The binder covered a mostly helical surface of a bacterial deaminase, where glutamates and arginines lay among hydrophobic side chains and exposed backbone groups. It was an antibody Fv, with a heavy and a light chain.

Target sequence: MSAPIGPYSPIVRAGSLVVTSGQLGILPSETGPVLVEGGTSAQLRQALANALELLSSEALRIEDVIKATVFLVDMSEFANVNEVWIEFFAGHRPARTAIGVSALPLGASIEIELWAVDPSESSI

Starting binder: VH: EVQLVESGGGLVQPGGSLRLSCAASGFTFSDHWMHWVRQAPGKGLEWVAVVLPFNGITNYADSVKGRFTISADTSKNTAYLQMNSLRAEDTAVYYCSRSFSLGTGGADYWGQGTLVTVSS VL: DIQMTQSPSSLSASVGDRVTITCRASQDILIFLAWYQQKPGKAPKLLIYSATYLQSGVPSRFSGSRSGTDFTLTISSLQPEDFATYYCQQLNYNYRAVTFGQGTKVEIK

This is the structural model for those sequences.
């Protein structure tokens, strides 16, 4: 599970709602978190894996995600983002916002945040 | 209900070819990872190949790379395994399975399997 | 390549026993491990996914746990229908590659 790189919680529960902080394509190393090699696609794969590990700590799975936000430095990478997205989400279609930004922490090319609803806590 | 039905197994000589089919129903085929997994008689499970029908992305076990080709036809909801240059060690029951997400890694539905025997 | 070392290869147990099966990954695979049950002549059945999450319809006596790269399947009180072979399965999400453990046969004592 990736440790936060600043003064925030990586994941927060408010009743049935569970939200992650922004997740980067990082792995731990002896000198602190490092971005994975391989550009935007590799960073997104790692960011999604990190976010899913966080959701798993709350007994949630990718199918419980209802909203995602994608922060992307180079919008020309959007097609590559969509390819990695379908690899992870498959037939699940959360609401998604994607926006272009000038810079991200650690010089990352992509950052994501996820919102999920705990079905065991949801009542209808 | 989700169903996966394999067909196309049989007896073949070494160096021969077979094409296996996995007919899928009960779910959105294009959006799910489709796998072939084999099991030699009396042995454990061995993953063979995967395809995502949506965009045709694939991967293969090293033991079959260059000899086997996985594909999917979304108009028929069918995954295929083209097996060329068959060897005795390819003898197995071949299962088709579906994983509901790459991120979870679990195969939640499996077919009944089709037997491939490679023998002179 | 990620290798999965599953142990033991077989075990004998009685109805009511607590059974523990272990898989060790050669690299960090995060939570991307599943457990399957297979009975003779049948396709595998998914028990646990994402290391710890119980698949729908699987009895609560089955549980999964993770400590680093060590993963454990536990059957808290073995039942007659649990005599089967069990496999772990990892996913390498970077390369879309799958590896199964060697299997553990659980036999009646």
């Amino acid at each position: 599970m990736s440790a936060p790189i600043g003064p925030y919680s990586p994941i927060v529960r408010a009743g049935s709602l569970v939200v992650t902080s922004g997740q980067l394509g990082i792995l731990p190393s002896e000198t602190g978190p490092v971005l994975v090699e391989g550009g935007t696609s590799a960073q997104l794969r790692q960011a999604l894996a990190n976010a899913l590990e966080l959701l798993s700590s709350e007994a949630l799975r990718i199918e419980d995600v209802i909203k995602a936000t994608v922060f992307l430095v180079d919008m020309s990478e959007f097609a590559n983002v969509n390819e990695v997205w379908i690899e992870f989400f498959a037939g699940h279609r959360p609401a998604r916002t994607a926006i272009g930004v000038s810079a991200l922490p650690l010089g990352a090319s992509i950052e994501i945040e996820l919102w999920a609803v705990d079905p065991s806590e949801s009542s209808i | 209900e989700v169903q996966l039905v394999e067909s196309g197994g049989g007896l073949v000589q070494p160096g021969g070819s077979l094409r296996l089919s996995c007919a899928a129903s009960g779910f959105t085929f294009s959006d799910h990872w489709m796998h072939w997994v084999r099991q030699a008689p009396g042995k454990g499970l061995e993953w063979v190949a995967v395809v995502l029908p949506f965009n045709g992305i694939t991967n293969y076990a090293d033991s079959v790379k260059g000899r086997f080709t996985i594909s999917a036809d979304t108009s028929k909801n069918t995954a295929y395994l083209q097996m060329n240059s068959l060897r005795a060690e390819d003898t197995a029951v071949y299962y088709c399975s579906r994983s509901f997400s790459l991120g979870t890694g679990g195969a939640d539905y499996w077919g009944q399997g089709t037997l491939v025997t490679v023998s002179s | 390549d990620i290798q999965m070392t599953q142990s033991p290869s077989s075990l004998s147990a009685s109805v009511g026993d607590r059974v523990t099966i272990t898989c060790r990954a050669s690299q960090d695979i995060l939570i991307f491990l599943a457990w399957y049950q297979q009975k003779p002549g049948k396709a595998p059945k998914l028990l646990i996914y994402s290391a710890t999450y119980l698949q729908s319809g699987v009895p609560s006596r089955f549980s999964g746990s993770r400590s680093g790269t060590d993963f454990t399947l536990t059957i808290s009180s073995l039942q007659p229908e649990d005599f089967a072979t069990y496999y772990c399965q990892q996913l390498n999400y970077n390369y879309r590659a799958v590896t199964f453990g060697q299997g553990t046969k659980v036999e009646i004592k």

Numbering runs sequentially along each chain. Binder residues are marked heavy or light, and all others belong to the target. Every structure and binding change came from a model's prediction of the interface, and none was measured.

At the start, heavy Trp33 and heavy Leu102 hydrogen-bonded to the backbone of target Glu87, while the light chain's CDR-L1 lay against Ala49, Glu53 and Ser56. Salt bridges joined heavy Asp31 to Arg93, light Arg66 to Glu53 and light Arg96 to Glu87. This binder was the first running best.

Design 1 made the substitution heavy G103S, and computed binding went down. The glycine, in CDR-H3, had only grazed target Phe88. With serine, the binder could not be placed reliably, so any need for glycine's small size or backbone freedom was an inference.

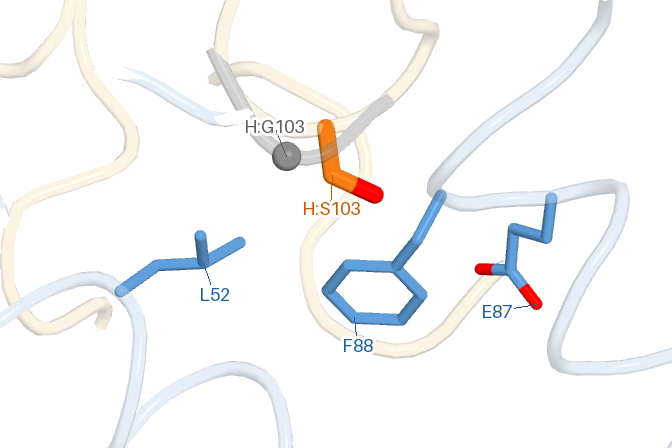
Heavy G103S near target Leu52, Glu87 and Phe88, with the old side chain in gray, the new one in orange and target residues in blue. In every panel, a dashed line is a polar contact in that particular model; only those that persist from model to model count as bonds in the text.

Design 2, heavy G105A, gave a predicted loss. This CDR-H3 glycine had no lasting contact with the target, and the variant's placement was uncertain. Contacts did not explain the result, although an added methyl group may have disturbed the loop's shape.

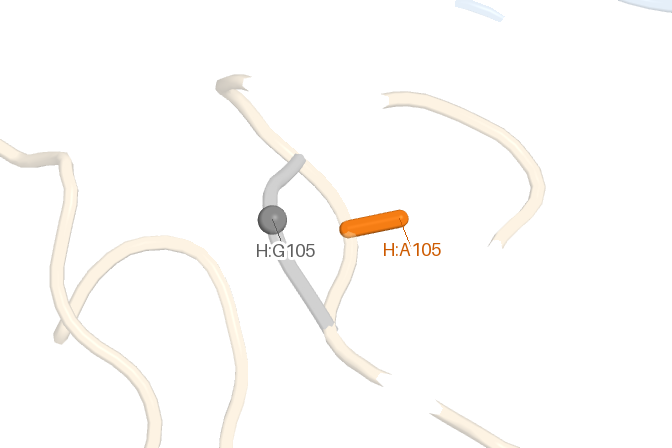
Heavy G105A laid onto the earlier design's pose, with no target residue close enough to draw.

Design 3 combined heavy I57V + light T52N + light R96E, and computed binding fell sharply. Heavy Ile57 had merely brushed Glu87, as light Thr52 had Ser56. Light Arg96, in CDR-L3, had paired with Glu87 while sitting near the like charge of Arg45. A glutamate there might have repelled Glu87, but no dependable complex emerged and the substitutions were not separated. The starting binder remained the running best.

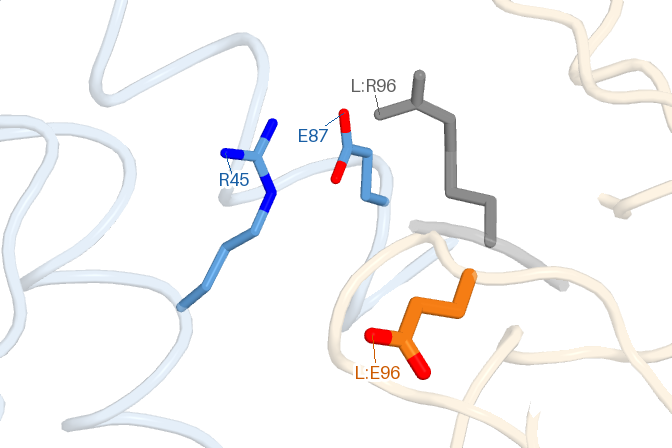
Light R96E laid onto the earlier design's pose, beside target Arg45 and Glu87.

Design 4, heavy H32Y + heavy S101G + light R96F, brought a predicted gain. In CDR-H1, heavy Tyr32 rested against Ala90, where histidine had made no stable contact. Heavy Gly101 gave up serine's hydrogen bond to the Phe88 backbone, while heavy Gly103 gained a backbone hydrogen bond to that same residue. Light Phe96 lost the salt bridge but lay against both Arg45 and Glu87. A neutral ring can cover the carbon portions of oppositely charged side chains without repelling either. No single substitution could claim the gain, and all three were carried forward in the new running best.

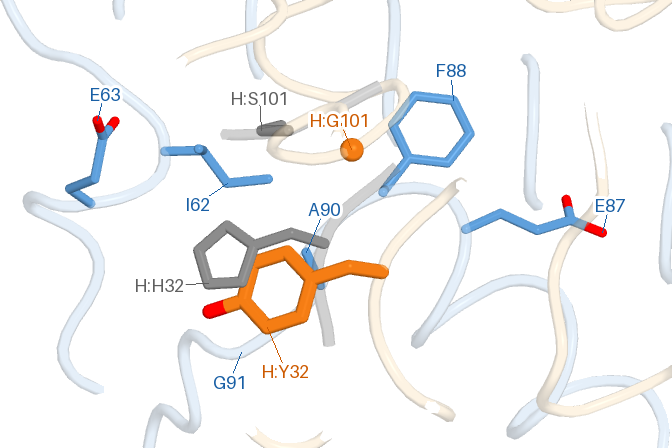
Heavy S101G and heavy H32Y, with target residues including Glu87, Phe88, Ala90 and Gly91.

Design 5 introduced light I31M + light F32W + light Y53L, with a large predicted loss. Light Ile31 had fitted against Leu52 and Ser56, and light Phe32 against Ala49. In CDR-L2, light Tyr53 had covered Ala59, Leu60 and Arg61 and hydrogen-bonded to the Leu60 backbone. Leucine's side chain cannot make that bond, and tryptophan may have crowded the helix, but there was no trustworthy structure to check either idea against.

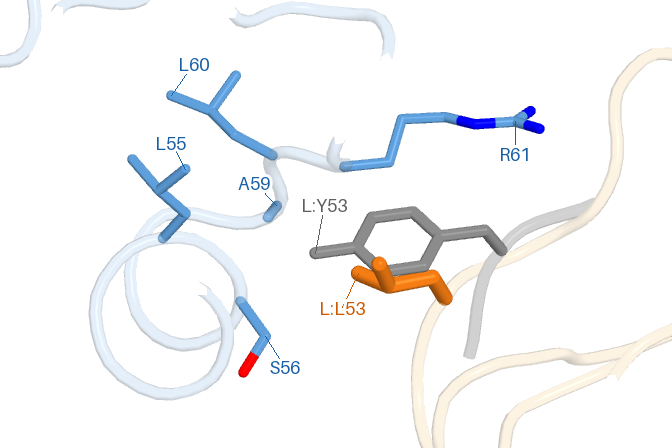
Light Y53L, with target residues including Ala59, Leu60 and Arg61.

In design 6, heavy Y32V + light F96K, computed binding went down. The shorter heavy Val32 no longer held contact with Ala90, and light Lys96 put a positive charge back beside Arg45 without recovering the bridge to Glu87. The backbone bond between heavy Gly103 and Phe88 also disappeared. Any of these could have contributed, and design 4 stayed the running best.

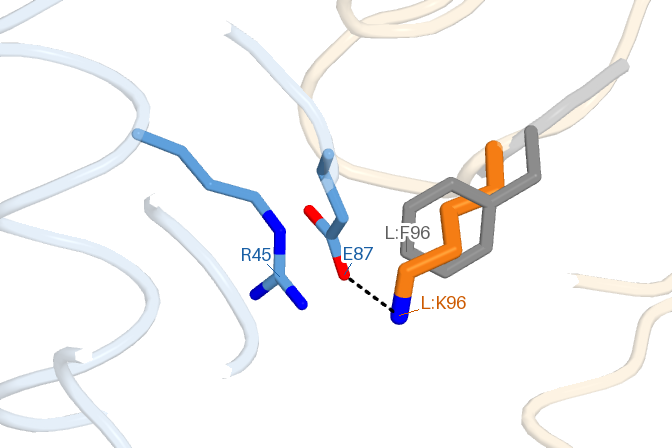
Light F96K beside target Arg45 and Glu87.

Design 7 carried heavy F100K, and computed binding went up. In CDR-H3, the phenylalanine had leaned on Glu63, and the lysine formed a salt bridge with it. Because this substitution came alone, the gain belonged to it, most likely because an ammonium group complements a carboxylate better than a nonpolar ring does. This design became the running best.

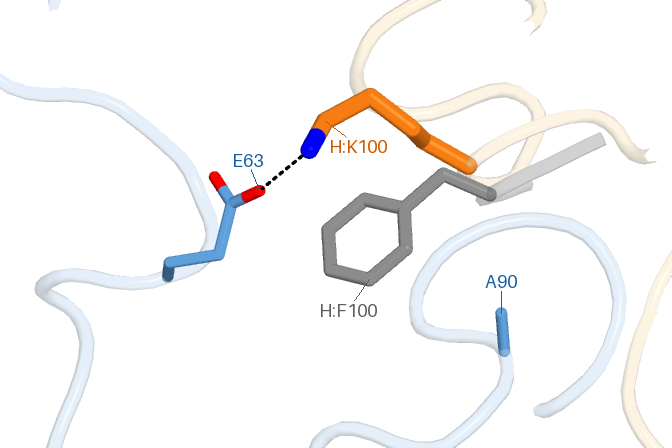
Heavy F100K with target Glu63 and Ala90.

Design 8, heavy G101T, produced a large predicted loss. The glycine had made only faint contact with Glu87, Phe88 and Ala90, and the threonine variant had no well-defined binding position. Its branched side chain may have kept CDR-H3 from lying close to the target backbone. A residue with little direct contact could evidently still be hard to replace.

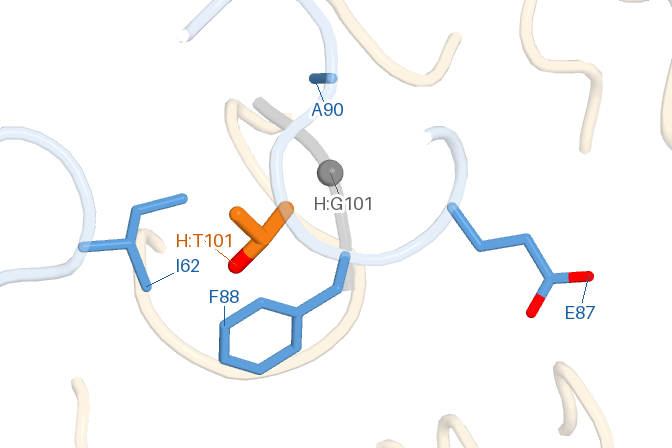
Heavy G101T near target Ile62, Glu87, Phe88 and Ala90.

With light Y93E + light F96Y in design 9, computed binding dropped steeply. Light Tyr93 had hydrogen-bonded to Gln46 and nestled against Gln46, Ala49 and Phe88, while light Phe96 covered Arg45 and Glu87. Trading a ring for a charge beside a partly hydrophobic patch was a plausible cause. However, the modelled complex was unreliable, and the added hydroxyl of light Tyr96 could also have mattered.

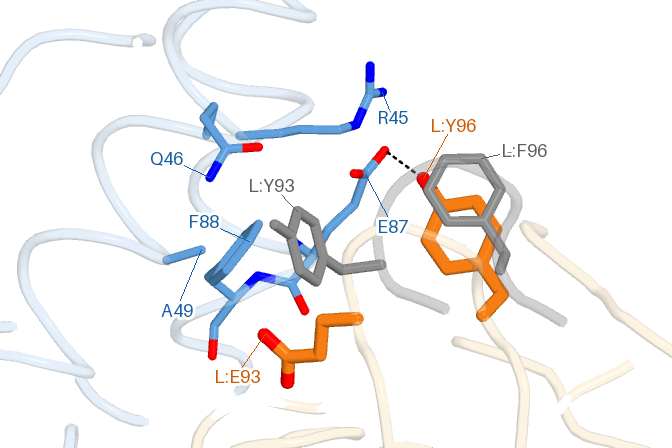
Light Y93E and light F96Y, with target Arg45, Gln46, Ala49, Glu87 and Phe88.

Design 10 joined heavy I57V + heavy G103A + light I31F, and the predicted loss was large. Heavy Ile57 had only skimmed Glu87, but heavy Gly103 had bonded to the Phe88 backbone and light Ile31 had sat against Leu52, Glu53 and Ser56. The variant could not be positioned with confidence. Extra bulk at either of the latter two binder sites may have been responsible, consistent with the earlier result for heavy G103S.

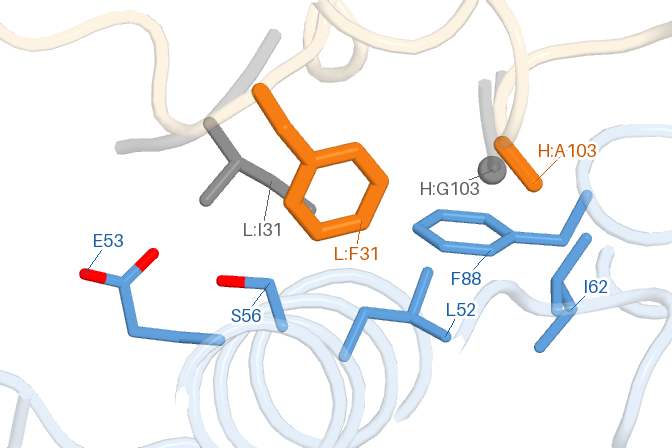
Light I31F and heavy G103A, with target residues including Leu52, Glu53, Ser56 and Phe88.

Design 11, light I31V, lowered computed binding. Valine, one carbon shorter, lost Leu52 and scarcely reached Glu53 and Ser56. A new contact between light Phe32 and Phe88 did not compensate, which suggested that isoleucine's reach helped fill the space against this helix.

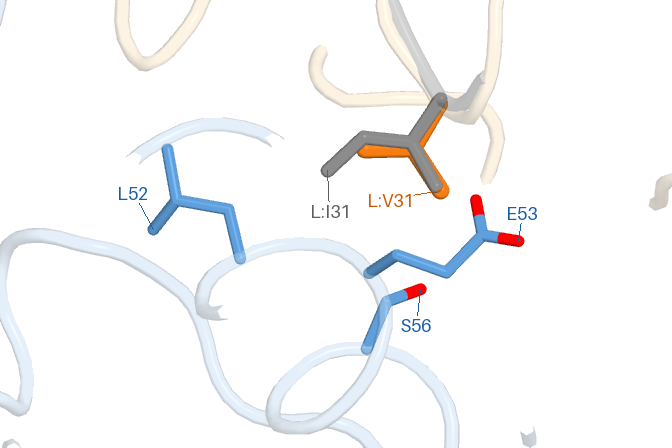
Light I31V beside target Leu52, Glu53 and Ser56.

Design 12 made the substitution heavy N55L, and computed binding fell far below the running best. This CDR-H2 asparagine had lightly touched Glu83 and Glu87. Leucine is similar in size but offers no side-chain hydrogen bonds, so it may have suited these acidic neighbours poorly. Without a credible structure for the variant, that explanation stayed tentative.

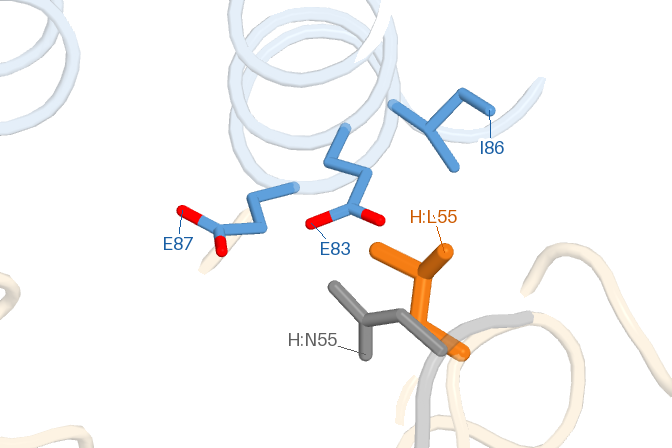
Heavy N55L near target Glu83, Ile86 and Glu87.

For design 13, heavy Y32F + heavy G101A, the result was a large predicted loss. Heavy Phe32 kept tyrosine's contacts with Ala90 and Gly91. Heavy Ala101 pressed against Ile62 and Phe89, but the bond from heavy Gly103 to Phe88 was lost. That bond had also been absent with heavy Ser101, suggesting that a side chain here shifted the loop, although the missing tyrosine hydroxyl could not be ruled out. Design 7 remained the running best.

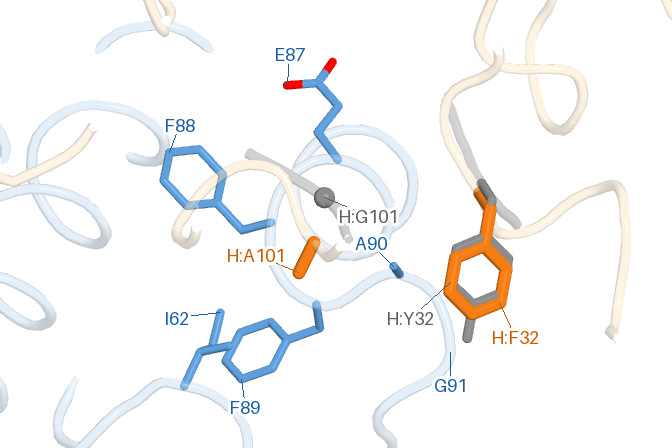
Heavy G101A and heavy Y32F, with target residues including Ile62, Phe88, Phe89 and Ala90.

Design 14 paired heavy F54Y + heavy S99I, and computed binding rose sharply. In CDR-H2, heavy Tyr54 lay against Glu83 and Ile86 just as phenylalanine had. Neither serine nor isoleucine at heavy position 99, in CDR-H3, engaged the target consistently. Elsewhere, heavy Asn55 gained a hydrogen bond to Glu87, and light Tyr93 reached Arg45. The substituted residues' own contacts did not explain the gain, which may have come from a resettling of the loops. Both substitutions were kept.

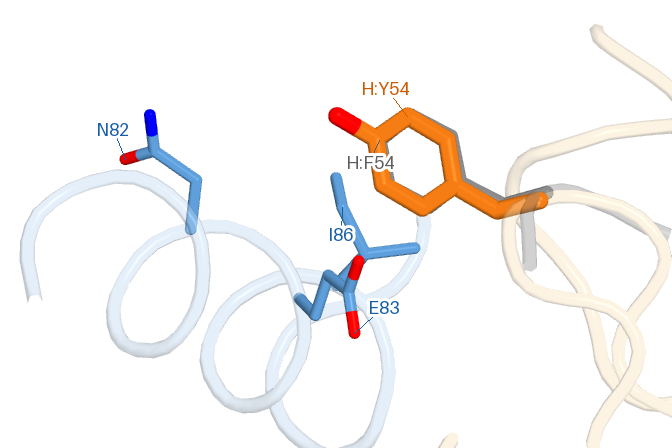
Heavy F54Y with target Asn82, Glu83 and Ile86.

Design 14 was the best overall, with a confidently modelled interface and predicted binding far above that of the start. It carried heavy H32Y + heavy F54Y + heavy S99I + heavy F100K + heavy S101G + light R96F.

Final binder: VH: EVQLVESGGGLVQPGGSLRLSCAASGFTFSDYWMHWVRQAPGKGLEWVAVVLPYNGITNYADSVKGRFTISADTSKNTAYLQMNSLRAEDTAVYYCSRIKGLGTGGADYWGQGTLVTVSS VL: DIQMTQSPSSLSASVGDRVTITCRASQDILIFLAWYQQKPGKAPKLLIYSATYLQSGVPSRFSGSRSGTDFTLTISSLQPEDFATYYCQQLNYNYFAVTFGQGTKVEIK

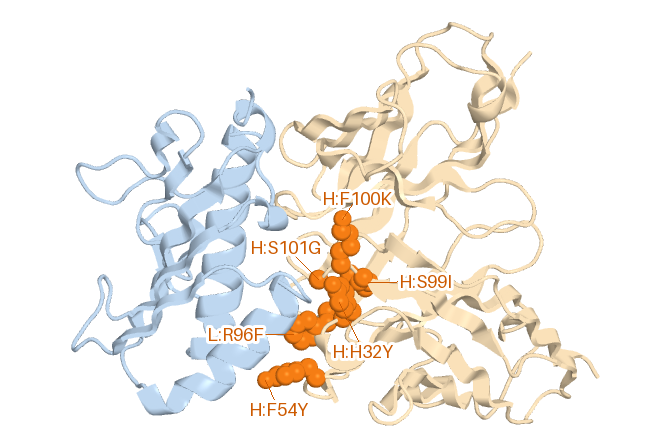
The whole final complex, with the target in pale blue, the binder in pale orange and side chains that differ from the start as orange spheres.

Against this target, the predictions favored a close approach to the backbone of Glu87 and Phe88, hydrogen-bonded by heavy Trp33, heavy Leu102 and heavy Gly103, with glycines also at heavy positions 101 and 105. Around that centre, they favored polar partners for charged residues: heavy Lys100 for Glu63 and heavy Asn55 for Glu87. The salt bridges of heavy Asp31 and light Arg66 persisted, though neither was tested.

The favored designs also placed aromatic rings at heavy 32 against Ala90, heavy 54 against Ile86, light 93 against Gln46 and Phe88, and light 96 across Arg45 and Glu87, although the evidence for each came from combined substitutions. Light Ile31 and light Phe32 supplied hydrophobic packing around Leu52, and light Tyr53 covered Arg61. The predictions argued against adding side chains to those three CDR-H3 glycines, shortening light Ile31 or putting leucine at heavy 55. Less directly, they disfavored extra bulk in CDR-L1 and charges at light 93 or light 96.